Interviewer: The target is a nuclease from Loccivirinae, possibly just one domain of it. Its sequence is: MLTDNLYWYRIKEFLYNHDGDTLKVVVDMGMRVCREVTLRAEGINSPELRGDTLEKARVSRDAAKEWFTKPGRKLVVKTYLDPGSYDRYTAEIFDAETEECFNKFMVDSGFADTYVYKWG

The starting design, a 63-residue minibinder, is: PASVDQLQDFSDKFIDAIEAGDVAKGMQVLRDFMAEGKMDSNVREYVNHDIRLARRILREAAQ

Where do they meet?

Designer: Binder helices 1 and 3 lie across the target's strand residues, including F14, Y16 and K24, loop residues such as H18 and R50, and a helix bearing R58, R61 and K65. All structures and outcomes here are computed, not measured.

Interviewer: Take D12R/S41V. Binder D12 forms salt bridges with target R58 and R61, while binder S41 grazes target E36. Might this mutant be expected to bind more poorly?

Designer: Yes, much poorer binding is expected. R12 still rests against target R58, but both bridges vanish, and V41 makes no lasting contact. A positive charge beside two arginines is the likely problem, though the mutations aren't separated.

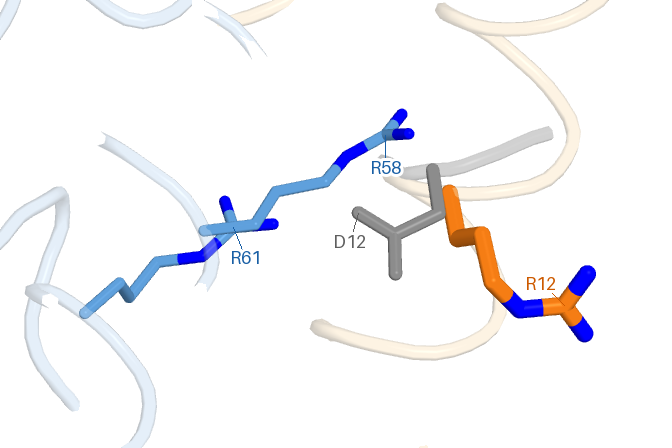
D12R beside target R58 and R61, with the old side chain gray, the new one orange and target residues blue. Throughout, dashed lines are the polar contacts of just the one model drawn; a bond that most other predictions lack is treated as absent in the text.

Interviewer: In Q8M/D12E, binder Q8, which touches target R61 and hydrogen-bonds to K65, changes along with D12. Is the target held more firmly than by the starting design?

Designer: No, less firmly, the prediction says. M8 packs against target R61 and K65 without the hydrogen bond. The longer E12 bridges only R61 and approaches the target's negative D62. Either change could be responsible.

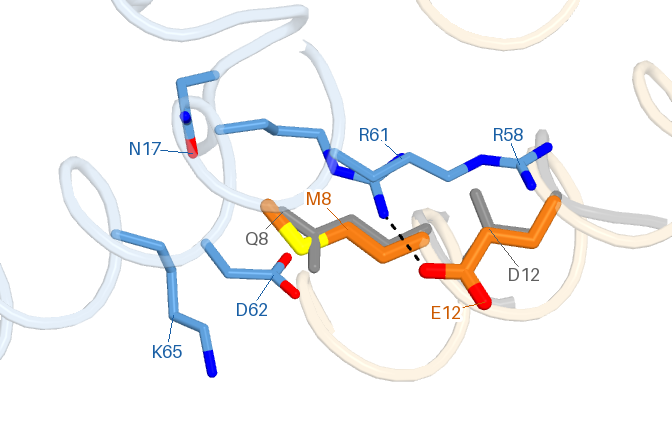
Q8M/D12E with target N17, R58, R61, D62 and K65.

Interviewer: D12F puts an aromatic ring in place of that bridging aspartate. A stronger binder or a weaker one?

Designer: A far weaker one, as modelled, with no reliable placement on the target. Presumably a bulky, neutral ring cannot replace the charge pairing.

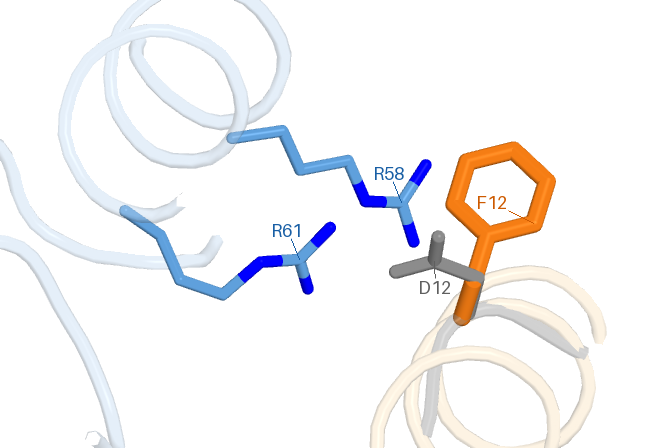
D12F overlaid on the earlier pose, with target R58 and R61.

Interviewer: N42P/Y46F alters helix 3. Binder N42 touches target Y16 and hydrogen-bonds to K24 and E36; binder Y46 lies against Y16 and H18. Should binding suffer?

Designer: No, it should improve, and this becomes the current lead. P42 packs against target L15 and E36 and gains a backbone hydrogen bond with Y16. F46 stays on Y16, although binder E45 loses its hydrogen bond there. Proline may steady the beginning of the helix against the strand, but the credit belongs to the pair.

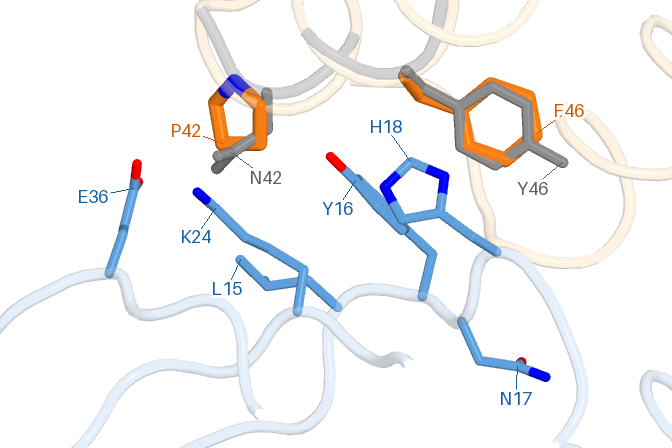
N42P/Y46F with target L15, Y16, N17, H18, K24 and E36.

Interviewer: I'm curious whether D12L, swapping the arginines' partner for leucine, grips more firmly than the current lead.

Designer: No, the predicted grip is far weaker, and the pose is uncertain. Leucine branches like aspartate, which suggests that shape without charge isn't enough.

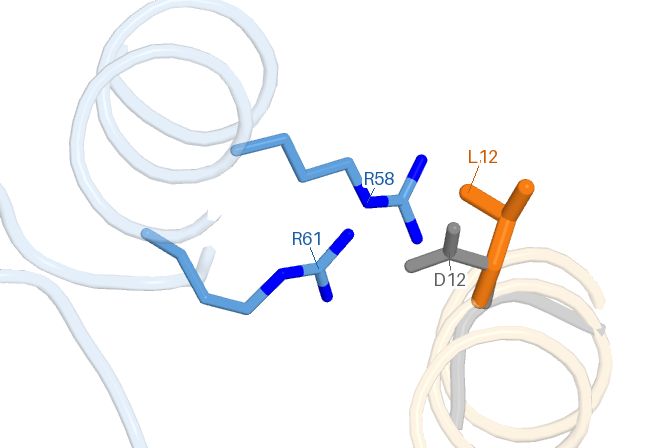
D12L overlaid on the earlier pose, with target R58 and R61.

Interviewer: And D12P, at the same salt-bridging position: stronger or weaker?

Designer: Much weaker in the prediction, again without a dependable pose. Proline removes the charge and, this far into helix 1, probably distorts the backbone too.

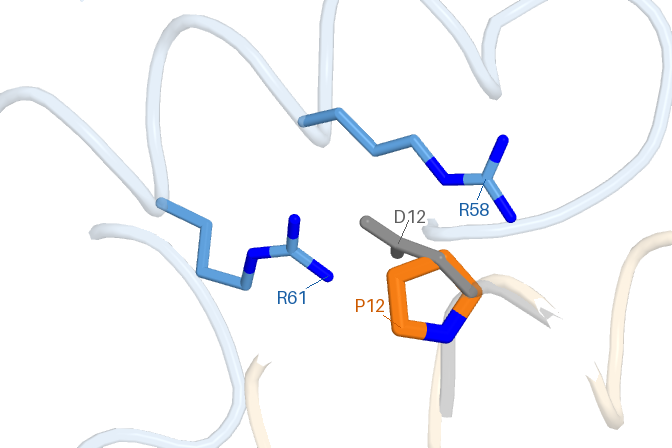
D12P overlaid on the earlier pose, with target R58 and R61.

Interviewer: V4W/P42S changes binder V4, nestled against target F14, Y16 and K65, and P42, which rests on L15 and E36. Would you expect poorer binding?

Designer: Yes, far poorer. W4 keeps those neighbours and adds target N17. S42 retains the backbone bond with Y16 and hydrogen-bonds to E36, but no longer packs on L15. Tryptophan may be too large, or proline's rigidity may be missed; the contacts don't settle it.

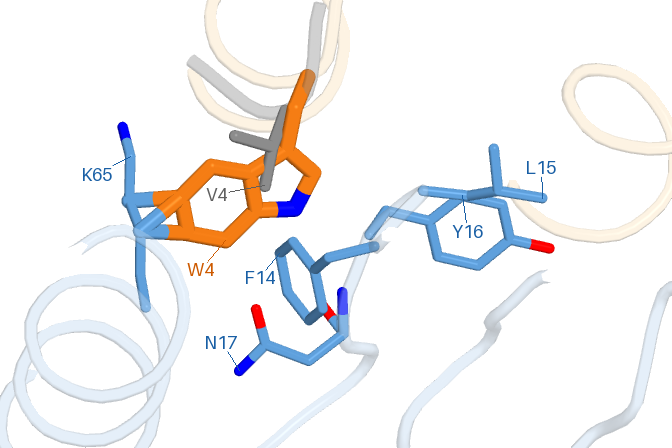
V4W with target F14, L15, Y16, N17 and K65.

Interviewer: Does D12Q, offering target R58 and R61 an amide instead of an acid, bind more firmly?

Designer: No, far less firmly by the calculation, and no trustworthy pose emerges. Hydrogen-bonding ability apparently cannot stand in for aspartate's charge and short reach.

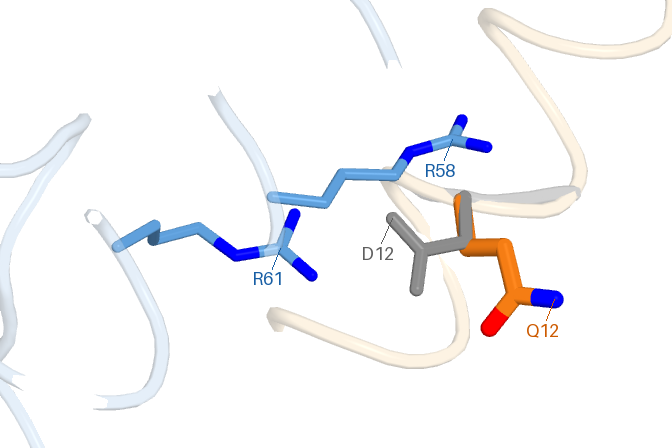
D12Q overlaid on the earlier pose, with target R58 and R61.

Interviewer: In the current lead, binder Q8 leans on target R61. Which describes Q8R, stronger or weaker?

Designer: Predicted to be much weaker, with no convincing placement. A long, positive side chain would probably be repelled by target R61 and K65.

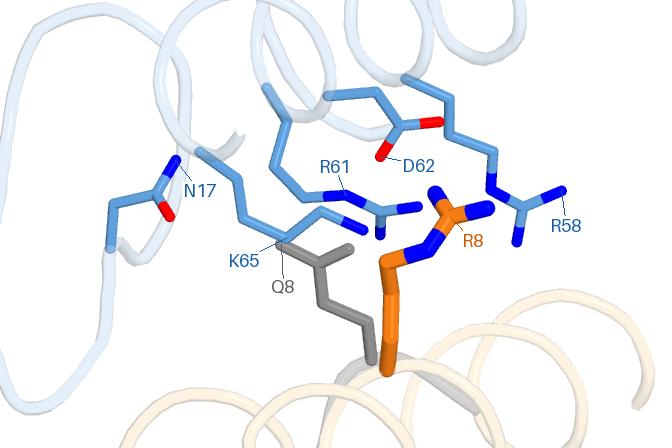
Q8R overlaid on the earlier pose, with target N17, R58, R61, D62 and K65.

Interviewer: Binder D50, in helix 3, has no persistent contact with the target. Might D50E bind more poorly?

Designer: No, it should bind better, and it joins the current lead. E50 makes no persistent contact either, so the interface doesn't explain the gain. Glutamate generally suits helices better than aspartate, which could help.

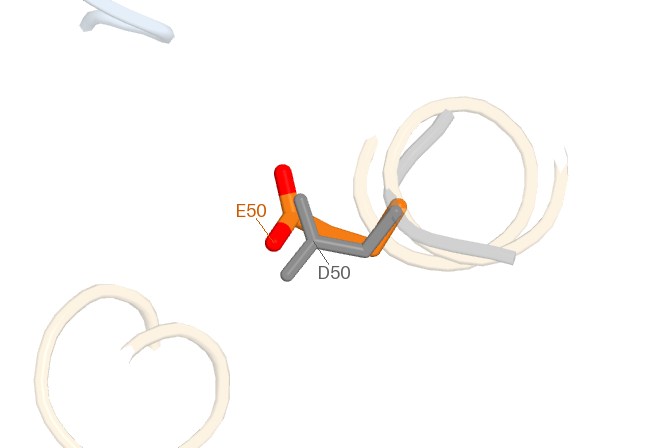
D50E, with no target residue near enough to draw.

Interviewer: D12P/E60S replaces both the aspartate bridging target R58 and R61 and binder E60, which bridges target R50. Is the hold any firmer?

Designer: No, the modelled hold is much weaker and the pose unreliable. D12P does that alone, so we learn little about position 60.

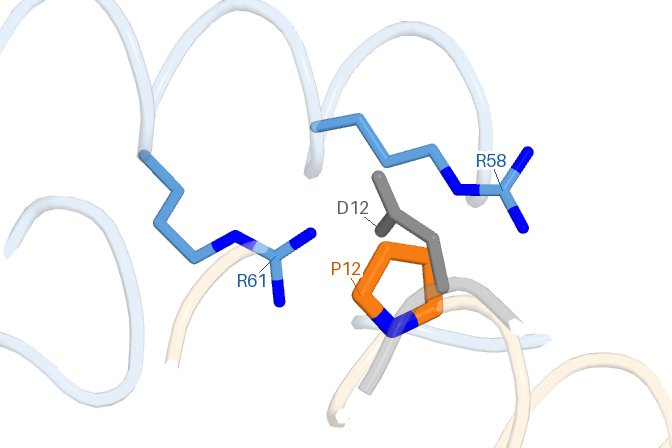
D12P with target R58 and R61.

Interviewer: Q8H puts histidine where the binder's glutamine touches target R61. Stronger or weaker than the current lead?

Designer: Stronger, as predicted, so it is carried forward. H8 packs against target R61 and K65 and hydrogen-bonds to both the side chain and backbone of N17. A compact, mostly neutral ring seems able to sit beside those positive residues while anchoring to the strand.

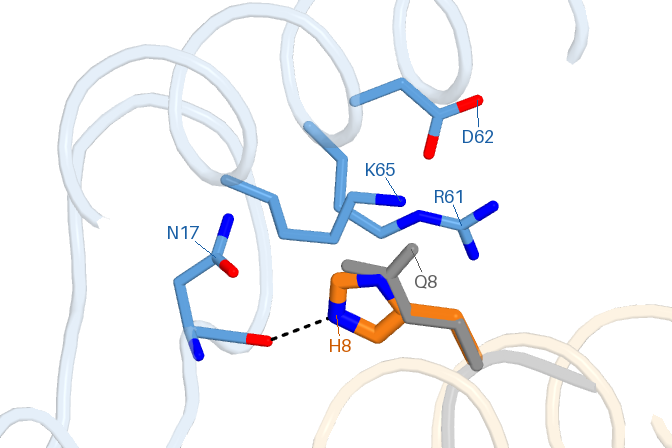
Q8H with target N17, R61, D62 and K65.

Interviewer: Binder I15 packs against target L54. Should I15L bind more poorly?

Designer: No, binding should be similar, and the current lead keeps isoleucine. The leucine leaves target L54 and only brushes L49 and R58, suggesting that this particular contact isn't decisive.

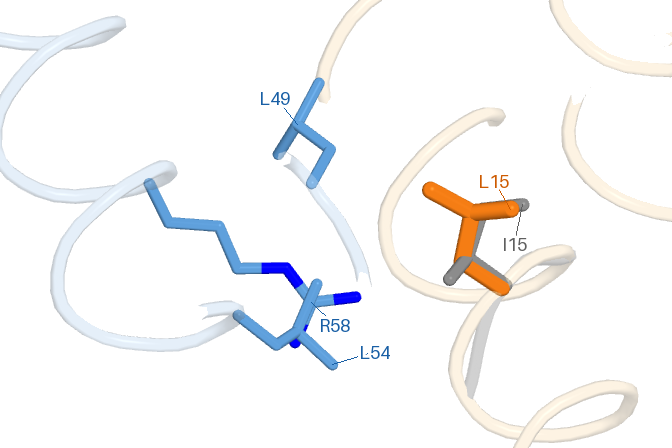
I15L with target L49, L54 and R58.

Interviewer: Binder S11 only skims target R58 and R61. Does S11Y leave the target more firmly bound?

Designer: No, much less firmly in the model. Y11 just grazes target H18, and the binder shifts. Its V4 loses target F14, while its P42 loses E36 and the backbone bond with Y16. There is probably no room for so large a ring.

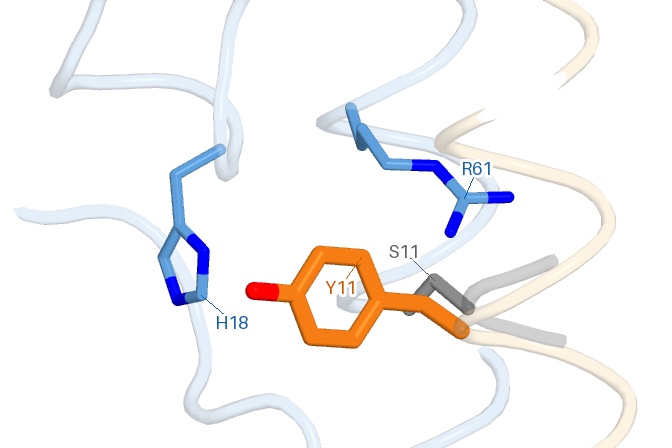
S11Y with target H18 and R61.

Interviewer: H8E replaces the histidine that bonds to target N17 and lies against R61 and K65. A stronger binder or a weaker one?

Designer: A far weaker one, computationally. E8 makes salt bridges with target R61 and K65, but gives up the N17 bonds and sits near the negative D62. Binder F46 also loses target H18. The new bridges apparently don't repay those costs.

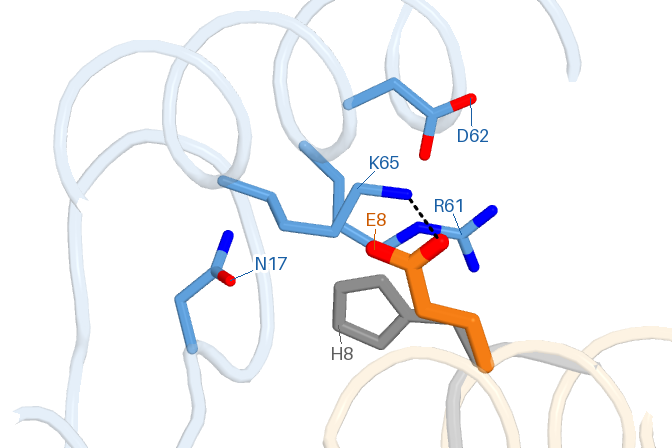
H8E with target N17, R61, D62 and K65.

Interviewer: L7Q/E45D changes binder L7, which packs on target Y16, and binder E45, which bridges K24. Is poorer binding expected?

Designer: Yes, it is. Both contacts survive, but Q7 is more polar and D45 lies near the target's negative E36. Binder P42 trades its backbone bond with Y16 for packing, and F46 loses target H18. Either mutation might be unsettling this patch.

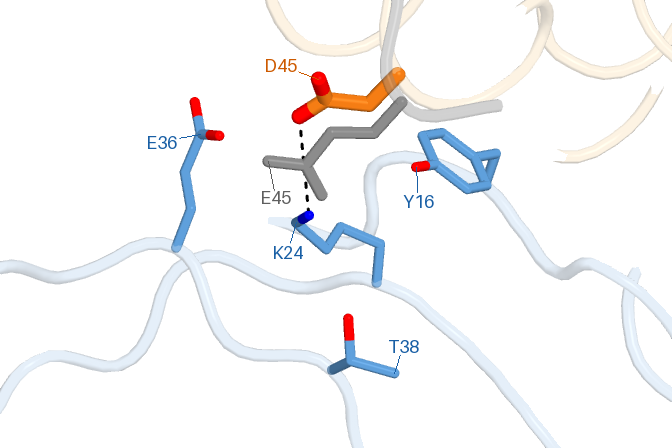
E45D with target Y16, K24, E36 and T38.

Interviewer: Binder R56 sits close to another positive residue, target R50. Does R56E bind more firmly than the current lead?

Designer: No, about as firmly, by prediction, so R56 stays. E56 does form a salt bridge with target R50. It may add little because binder E60 already pairs with that arginine in the current lead.

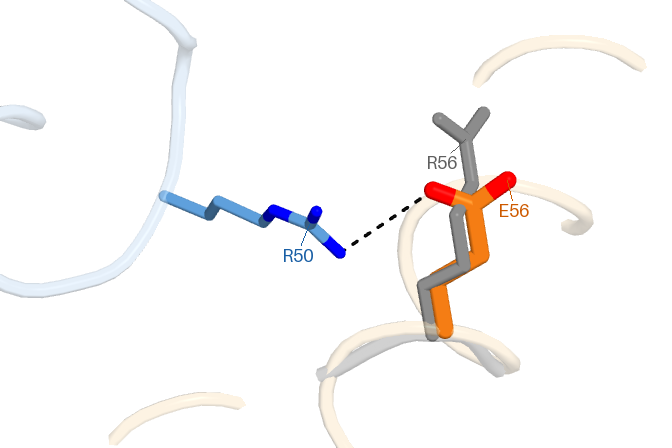
R56E with target R50.

Interviewer: Which design comes out best overall?

Designer: The one carrying Q8H/N42P/Y46F/D50E, which has a confidently modelled interface and is predicted to bind far better than the start. Its sequence is: PASVDQLHDFSDKFIDAIEAGDVAKGMQVLRDFMAEGKMDSPVREFVNHEIRLARRILREAAQ

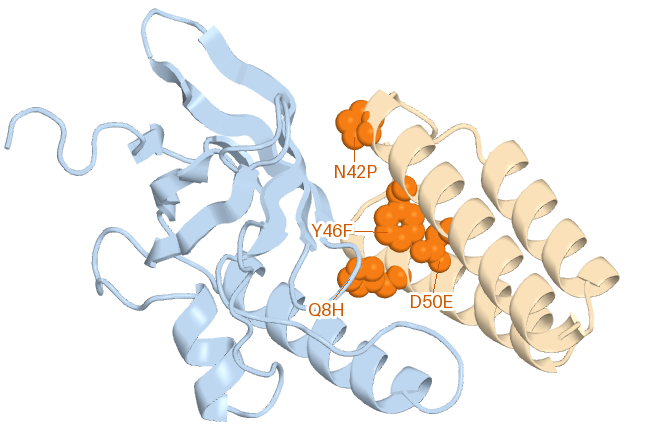
The final complex, with the target pale blue, the binder pale orange and side chains changed from the start as orange spheres.

Interviewer: So what does this target want from a binder?

Designer: The predictions favor aspartate at binder position 12, bridging target R58 and R61; even the mutant with glutamate there fares worse. At binder position 8 they favor histidine, reaching target N17, over glutamine and especially over arginine or glutamate.

Around target Y16, they favor nonpolar side chains: binder V4 and L7, and the P42 and F46 pair. Binder acids D5, D16, E45 and E60 meet target K65, R58, K24 and R50 respectively, though none is tested alone. Glutamate is preferred at binder position 50, away from the contacts, while positions 15 and 56 each tolerate an alternative.

They argue against bulk at binder position 11, positive charge facing the target's arginine-bearing helix, and adding a salt bridge at the expense of well-placed hydrogen bonds.